Side chain substitutions in a minibinder against a Heyndrickxia acyl carrier protein

The starting design was a 71-residue minibinder that laid two helices against a largely helical, acidic patch of an acyl carrier protein from Heyndrickxia. All structures and binding changes described here were computed predictions, not observations.

Target sequence: MELMMMRETISKENIRERVRDIVLNDFDDDPSEIKDDTLFVDDLGADWIDLSELAVELSDEFDLDIEEDEINKLVSIEKATDYIYEKQRKCREHLAIKLPRILEMRKQNKARG

Starting binder sequence: SDIDDPSNEDEERAILRRIQPPQSFFFRFLKAVEASGAAGRLPPLVDRVRTETKARLRVFERELAAARARR

Computed backbone of the complex, before any changes:
């Protein structure tokens, strides 16, 4: 049970559910009218301020650094989910590369005597 | 020097350039509030800044629409 919950935490579907929760809290629209492909601007009338707030909320929820020039990718629950999923994958791959280098630097410090 | 107006920018481009700084400021402001540990609740200051920023952007958006309608 706990291992399955950990897998769901990194799954794309887990990300989608958390994104939907944030979006439903941000918009007054009926939750039944907000689908994964509902467009925040064209369908819900969001403006840049609304998208900026959403971006900061998503950054905090998923521990990401969403840049200003990437806010325009967050146009629907589906697109925001895709963006977050790919961003987290790239972040994990980057850390995996860095960790061996950090351990190697510790070994070099110990060897200099 | 005349760095502020070196080009033949049209009316629409000039308005668009005025829209970007308030947008960028608001996003940076939100990130600073988040970093300060006030995340999770929007204090009254954030609400005021949001409202004032939205009002300012709506003025520029109306000017942009009017400029586009003149073409």
């Amino acid at each position: 049970m706990e291992l399955m919950m950990m897998r769901e935490t990194i799954s794309k579907e887990n990300i989608r559910e958390r994104v939907r929760d944030i979006v439903l809290n941000d918009f007054d629209d009926d939750p039944s009218e907000i689908k994964d492909d509902t467009l925040f601007v064209d369908d819900l009338g969001a403006d840049w301020i609304d998208l900026s707030e959403l971006a900061v909320e998503l950054s905090d929820e998923f521990d990401l650094d969403i840049e200003e020039d990437e806010i325009n990718k967050l146009v629907s629950i589906e697109k925001a989910t895709d963006y977050i999923y790919e961003k987290q994958r790239k972040c994990r791959e980057h850390l995996a590369i860095k960790l061996p280098r950090i351990l190697e630097m510790r070994k070099q410090n110990k060897a200099r005597g | 020097s005349d760095i502020d107006d070196p080009s033949n920018e049209d009316e629409e481009r000039a308005i668009l350039r005025r829209i970007q700084p308030p947008q960028s400021f608001f996003f940076r402001f939100l990130k600073a509030v988040e970093a300060s540990g006030a995340a999770g609740r929007l204090p009254p200051l954030v609400d005021r800044v949001r409202t004032e920023t939205k009002a300012r952007l709506r003025v520029f958006e109306r000017e942009l629409a009017a400029a586009r309608a003149r073409r």

On the binder's first helix, F26, F27 and L30 covered a surface that included target I49, S52, E53 and V56, with binder Q23, S24, K31 and E34 around them. From the second helix, R50, T53, K54 and L57 gathered around target I49. Each trial altered the best design so far, called the incumbent, and was compared with it.

Trial 1 made K54R, replacing a lysine that formed a salt bridge with target D47 and leaned on I49. The variant was flagged as probably tighter than the start and became the incumbent. Arginine kept those contacts and also paired with target D50, plausibly because its broad guanidinium group could span neighbouring carboxylates. Elsewhere, binder Q23 gained a backbone hydrogen bond with target W48, and binder E34 stopped packing against target D60.

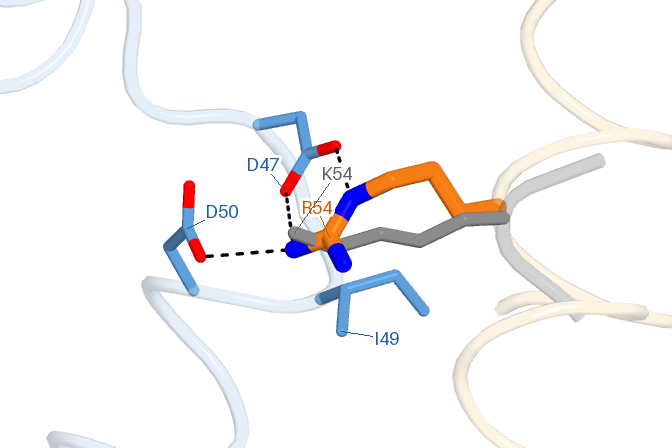
K54R is shown beside target D47, I49 and D50, with the old side chain gray, the new one orange and target residues blue. Here and below, any dashes link polar atoms that lie close in one sampled model; the text goes by what most predictions agree on, which may be fewer bonds.

Trial 2 combined Q23M, E34Y and R54E. Binder Q23 had contacted target W48, E34 had rested on target V56, and R54 had engaged target D47, I49 and D50. The predicted binding outlook was strongly negative, and the variant could not be placed reliably. A glutamate facing aspartates probably caused repulsion, but its effect was not separated from those of the other substitutions.

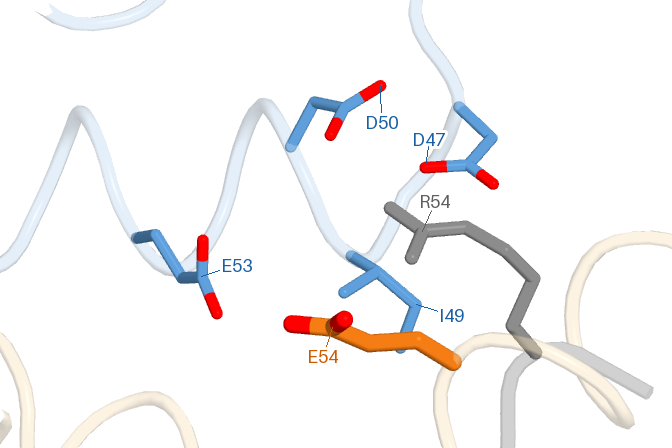
R54E is overlaid on the earlier pose, with target D47, I49, D50 and E53.

Trial 3 tested K31I, where the lysine had paired with target D65. Set against the incumbent, its predicted binding was far inferior. No dependable pose emerged, but isoleucine cannot form a salt bridge, suggesting that this charge pair helped anchor the first helix.

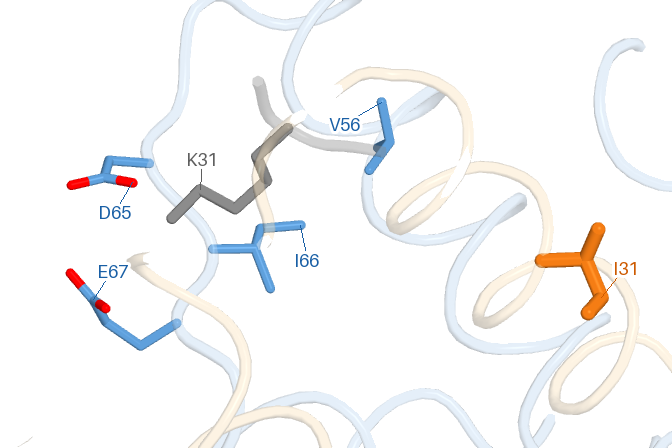
K31I is overlaid on the earlier pose, with target V56, D65, I66 and E67.

Trial 4 introduced S24H at a serine hydrogen-bonded to target E68. With this substitution, the complex was expected to be less stable. Histidine still bonded to E68 and added packing against it, but binder Q23 lost its backbone hydrogen bond with target W48. The larger ring may have nudged its neighbour out of position.

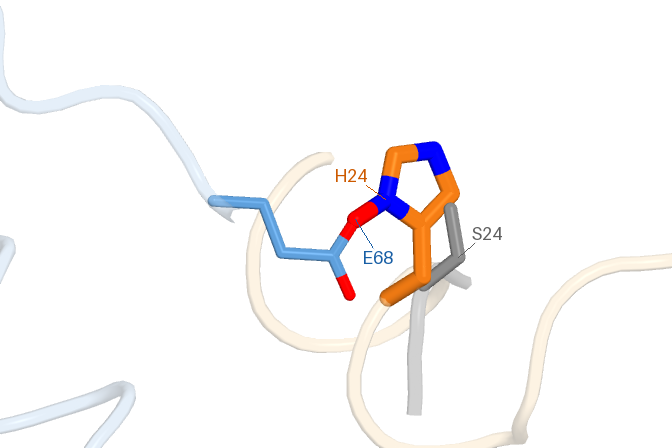
S24H is shown with target E68.

Trial 5 made F26A, where the ring had lain across target I49, S52 and E53. It came out as probably looser than the incumbent. Alanine only grazed I49, while binder L30 lost contact with target S52 and V56, and binder L57 with target I49. The ring apparently supported the surrounding packing as well as its own.

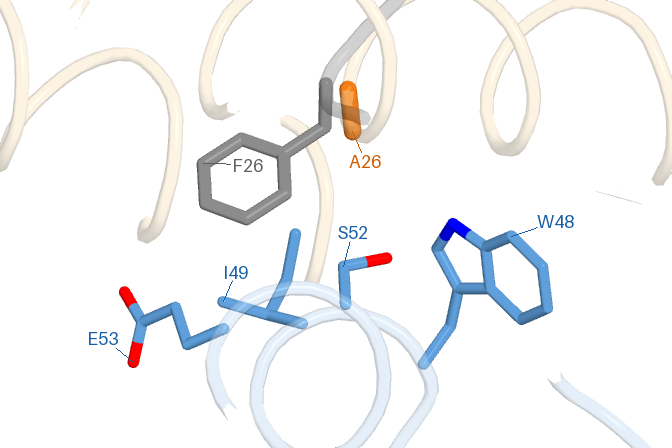
F26A is shown with target W48, I49, S52 and E53.

Trial 6 tested F60L, at a second-helix position with no consistent target contact. The binding outlook was computed as likely positive, and L60 was carried forward alongside R54. Leucine made no lasting contact either, so the interface did not explain the gain.

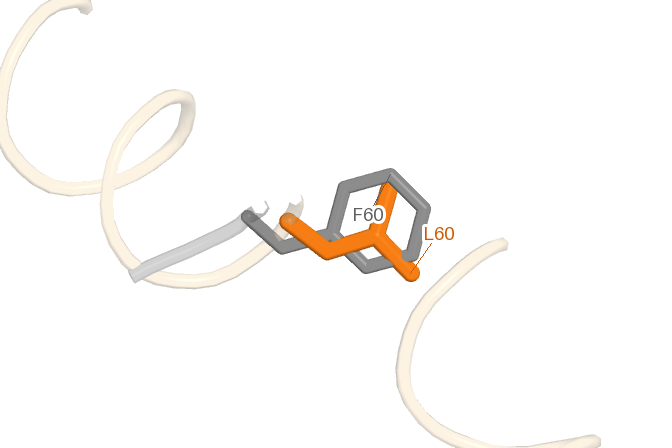
F60L is shown with no target residue near enough to draw.

Trial 7 returned to the ring covering target I49, S52 and E53, this time with F26H. Its modelled binding was inferior to the incumbent's. Histidine retained only I49, and binder L30 lost target S52. As with alanine, the likely problem was incomplete coverage, here by a smaller, more polar ring.

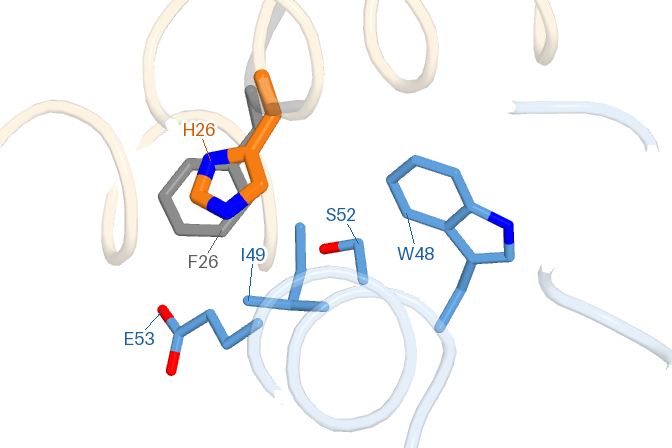
F26H is shown with target W48, I49, S52 and E53.

Trial 8 introduced Q23E, where glutamine had packed against target W48 and shared a backbone hydrogen bond with it. The resulting complex was predicted to be much less stable. Packing survived, but the hydrogen bond did not. Glutamate has nearly the same shape, so the likely costs were the missing amide donor and a negative charge near an acidic surface.

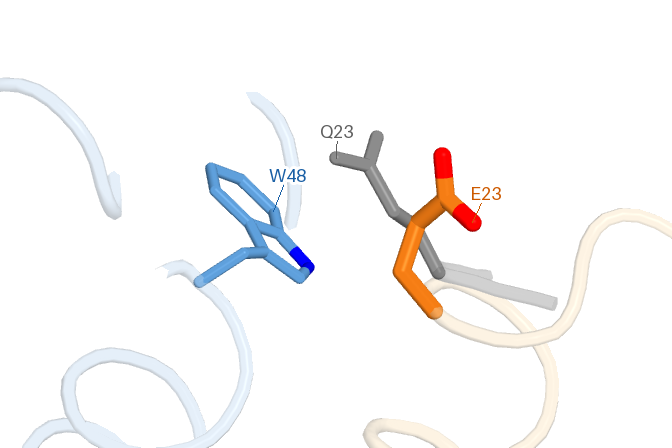
Q23E is shown with target W48.

Trial 9 made E9T in a binder loop, where the glutamate had no steady hold on the target. It was flagged as probably tighter, and T9 joined the incumbent. Threonine likewise found no regular partner. Removing negative charge may have eased long-range repulsion, though no direct contact accounted for the result.

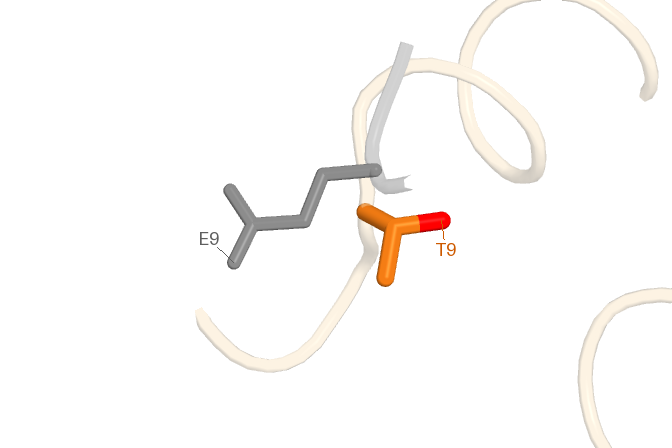
E9T is shown with the old binder overlaid on the new pose and no target residue within drawing range.

Trial 10 tested Q23V at the glutamine that met target W48. The modelled outlook was sharply negative. Valine still touched W48, but the backbone hydrogen bond disappeared, and binder L57 lost a contact it had by then made with that tryptophan. Since valine is neutral, this and Q23E together pointed to the hydrogen bond mattering, beyond any charge effect.

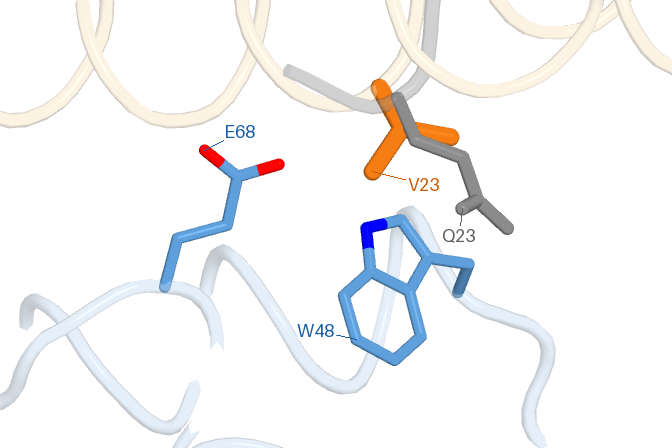
Q23V is shown with target W48 and E68.

Trial 11 introduced R28N at a first-helix arginine with no regular target partner. Compared with the incumbent, its predicted binding was indistinguishable, and the variant was not adopted. Asparagine merely brushed target E68, presumably too lightly to matter.

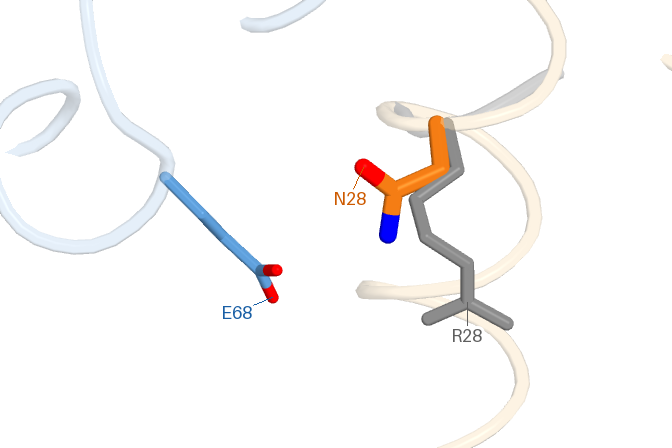
R28N is shown with target E68.

Trial 12 combined F26K, F27R and K31G. Binder F26 had covered target I49, S52 and E53; F27 had reached target S52, V56, E67, E68 and I71; and K31 had paired with target D65. The complex was expected to be far less stable, and no trustworthy arrangement was found. Positive side chains seemingly could not replace aromatic packing even on an acidic target, although glycine also removed a salt bridge and may have weakened the helix. The individual costs remained unresolved.

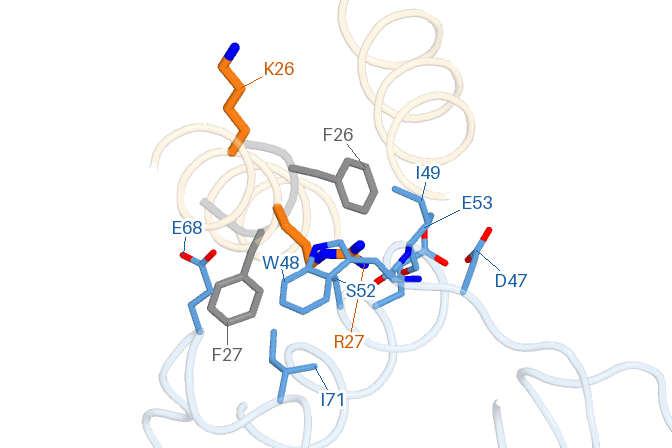
F27R and F26K are overlaid on the earlier pose, with target D47, W48, I49, S52, E53, E68 and I71.

Trial 13 brought together D2A in a loop, R28N in the first helix and P43A in the second. None of the old residues had consistently touched the target. The combination rated as probably tighter, and all three substitutions were carried forward. The only new contact was a faint one between binder N28 and target E68, which explained little. R28N alone had been neutral, so removing an acid or relieving a helix of proline may have helped, but neither was tested separately.

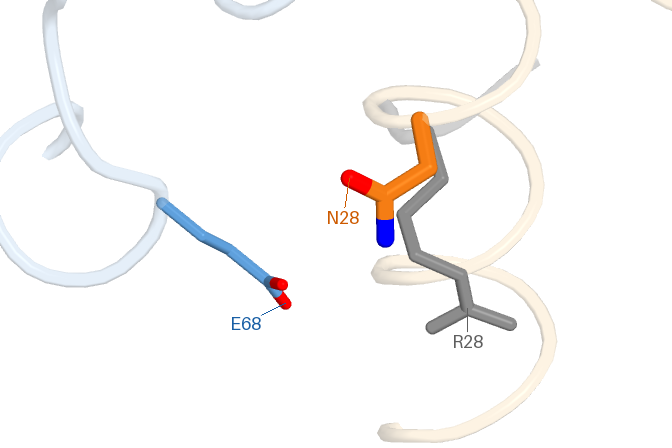
R28N, from the combined variant, is shown with target E68.

Trial 14 made T53Q, R54F and L57Y along the second helix. Binder T53 had rested on target I49, R54 had engaged target D47, I49 and D50, and L57 had met target W48. The computed outlook was strongly negative, and the binding geometry was left uncertain. Lost salt bridges and crowding by bulkier side chains were both plausible causes that this trial could not distinguish.

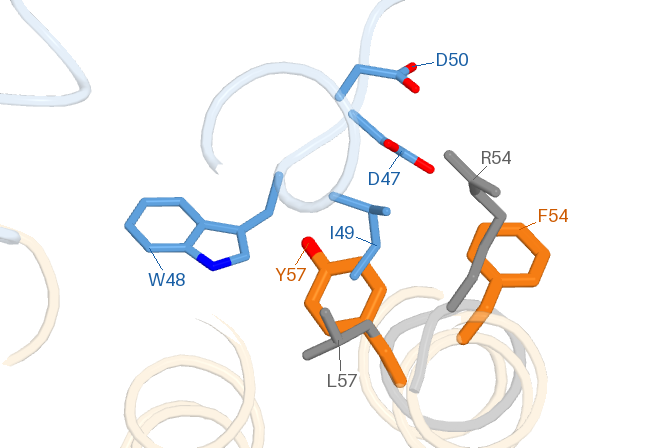
R54F and L57Y are overlaid on the earlier pose, with target D47, W48, I49 and D50.

Trial 15 tested R50K, where arginine had packed against target I49 and E53 and formed a salt bridge with the latter. Predicted binding was about level with the incumbent's, so R50 stayed. Lysine preserved the salt bridge and the I49 contact, though neither it nor binder F26 now packed against E53. Keeping the positive charge appeared to be enough.

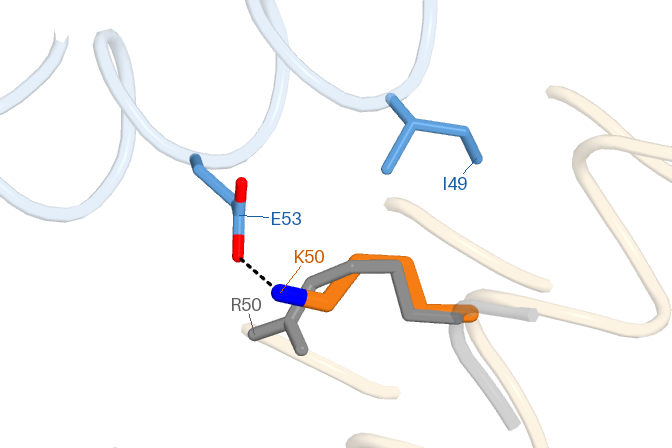
R50K is shown with target I49 and E53.

Trial 16 introduced F26Y at the ring lying over target I49, S52 and E53. The complex was expected to be about as stable as before, and F26 was retained. Tyrosine kept the packing and added a hydrogen bond to target E53, whose benefit may have been offset by stripping water from the polar groups.

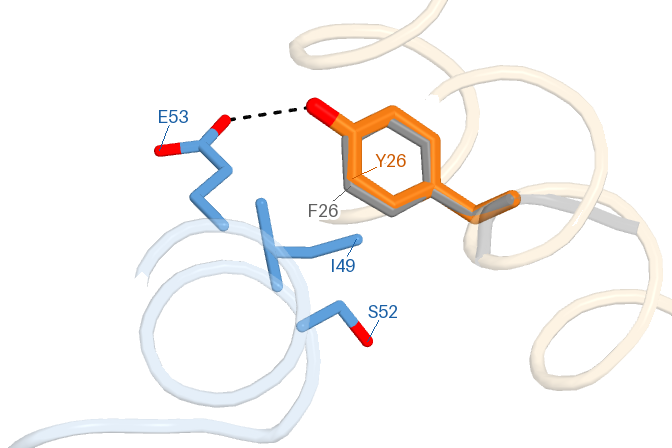
F26Y is shown with target I49, S52 and E53.

The best design overall was the incumbent from trial 13, carrying D2A, E9T, R28N, P43A, K54R and F60L. It was predicted to bind far better than the start, with a confidently modelled interface.

Final binder sequence: SAIDDPSNTDEERAILRRIQPPQSFFFNFLKAVEASGAAGRLAPLVDRVRTETRARLRVLERELAAARARR

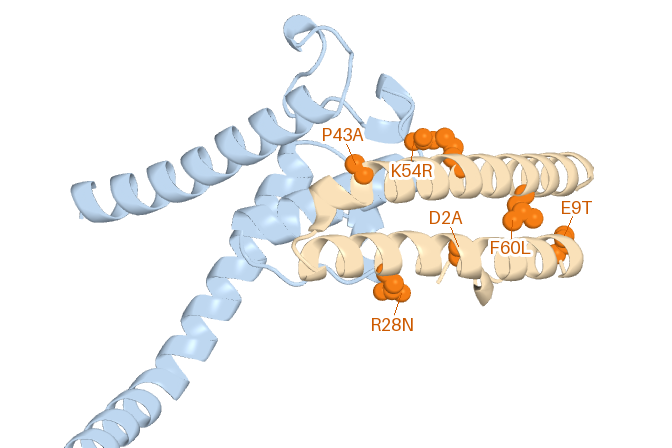
The whole final complex is shown with the target pale blue, the binder pale orange and side chains that differ from the start as orange spheres.

For this target, the predictions favored a hydrophobic centre bordered by positive charges. Binder position 26 needed a large aromatic ring, either phenylalanine or tyrosine, while F27 and L30, neither varied alone, extended the packing over target S52 and V56. Around them, the preferred pairings were lysine at 31 with target D65, arginine or lysine at 50 with target E53, and arginine at 54 with target D47 and D50. Glutamine at 23 suited target W48, and the small serine at 24 suited target E68 better than histidine did.

The predictions argued against shrinking the ring at 26, giving up the salt bridge at 31 or the hydrogen bond at 23, and bringing acidic side chains into the interface. Away from the contact surface, they favored leucine at binder position 60 and, more tentatively, fewer acidic loop residues.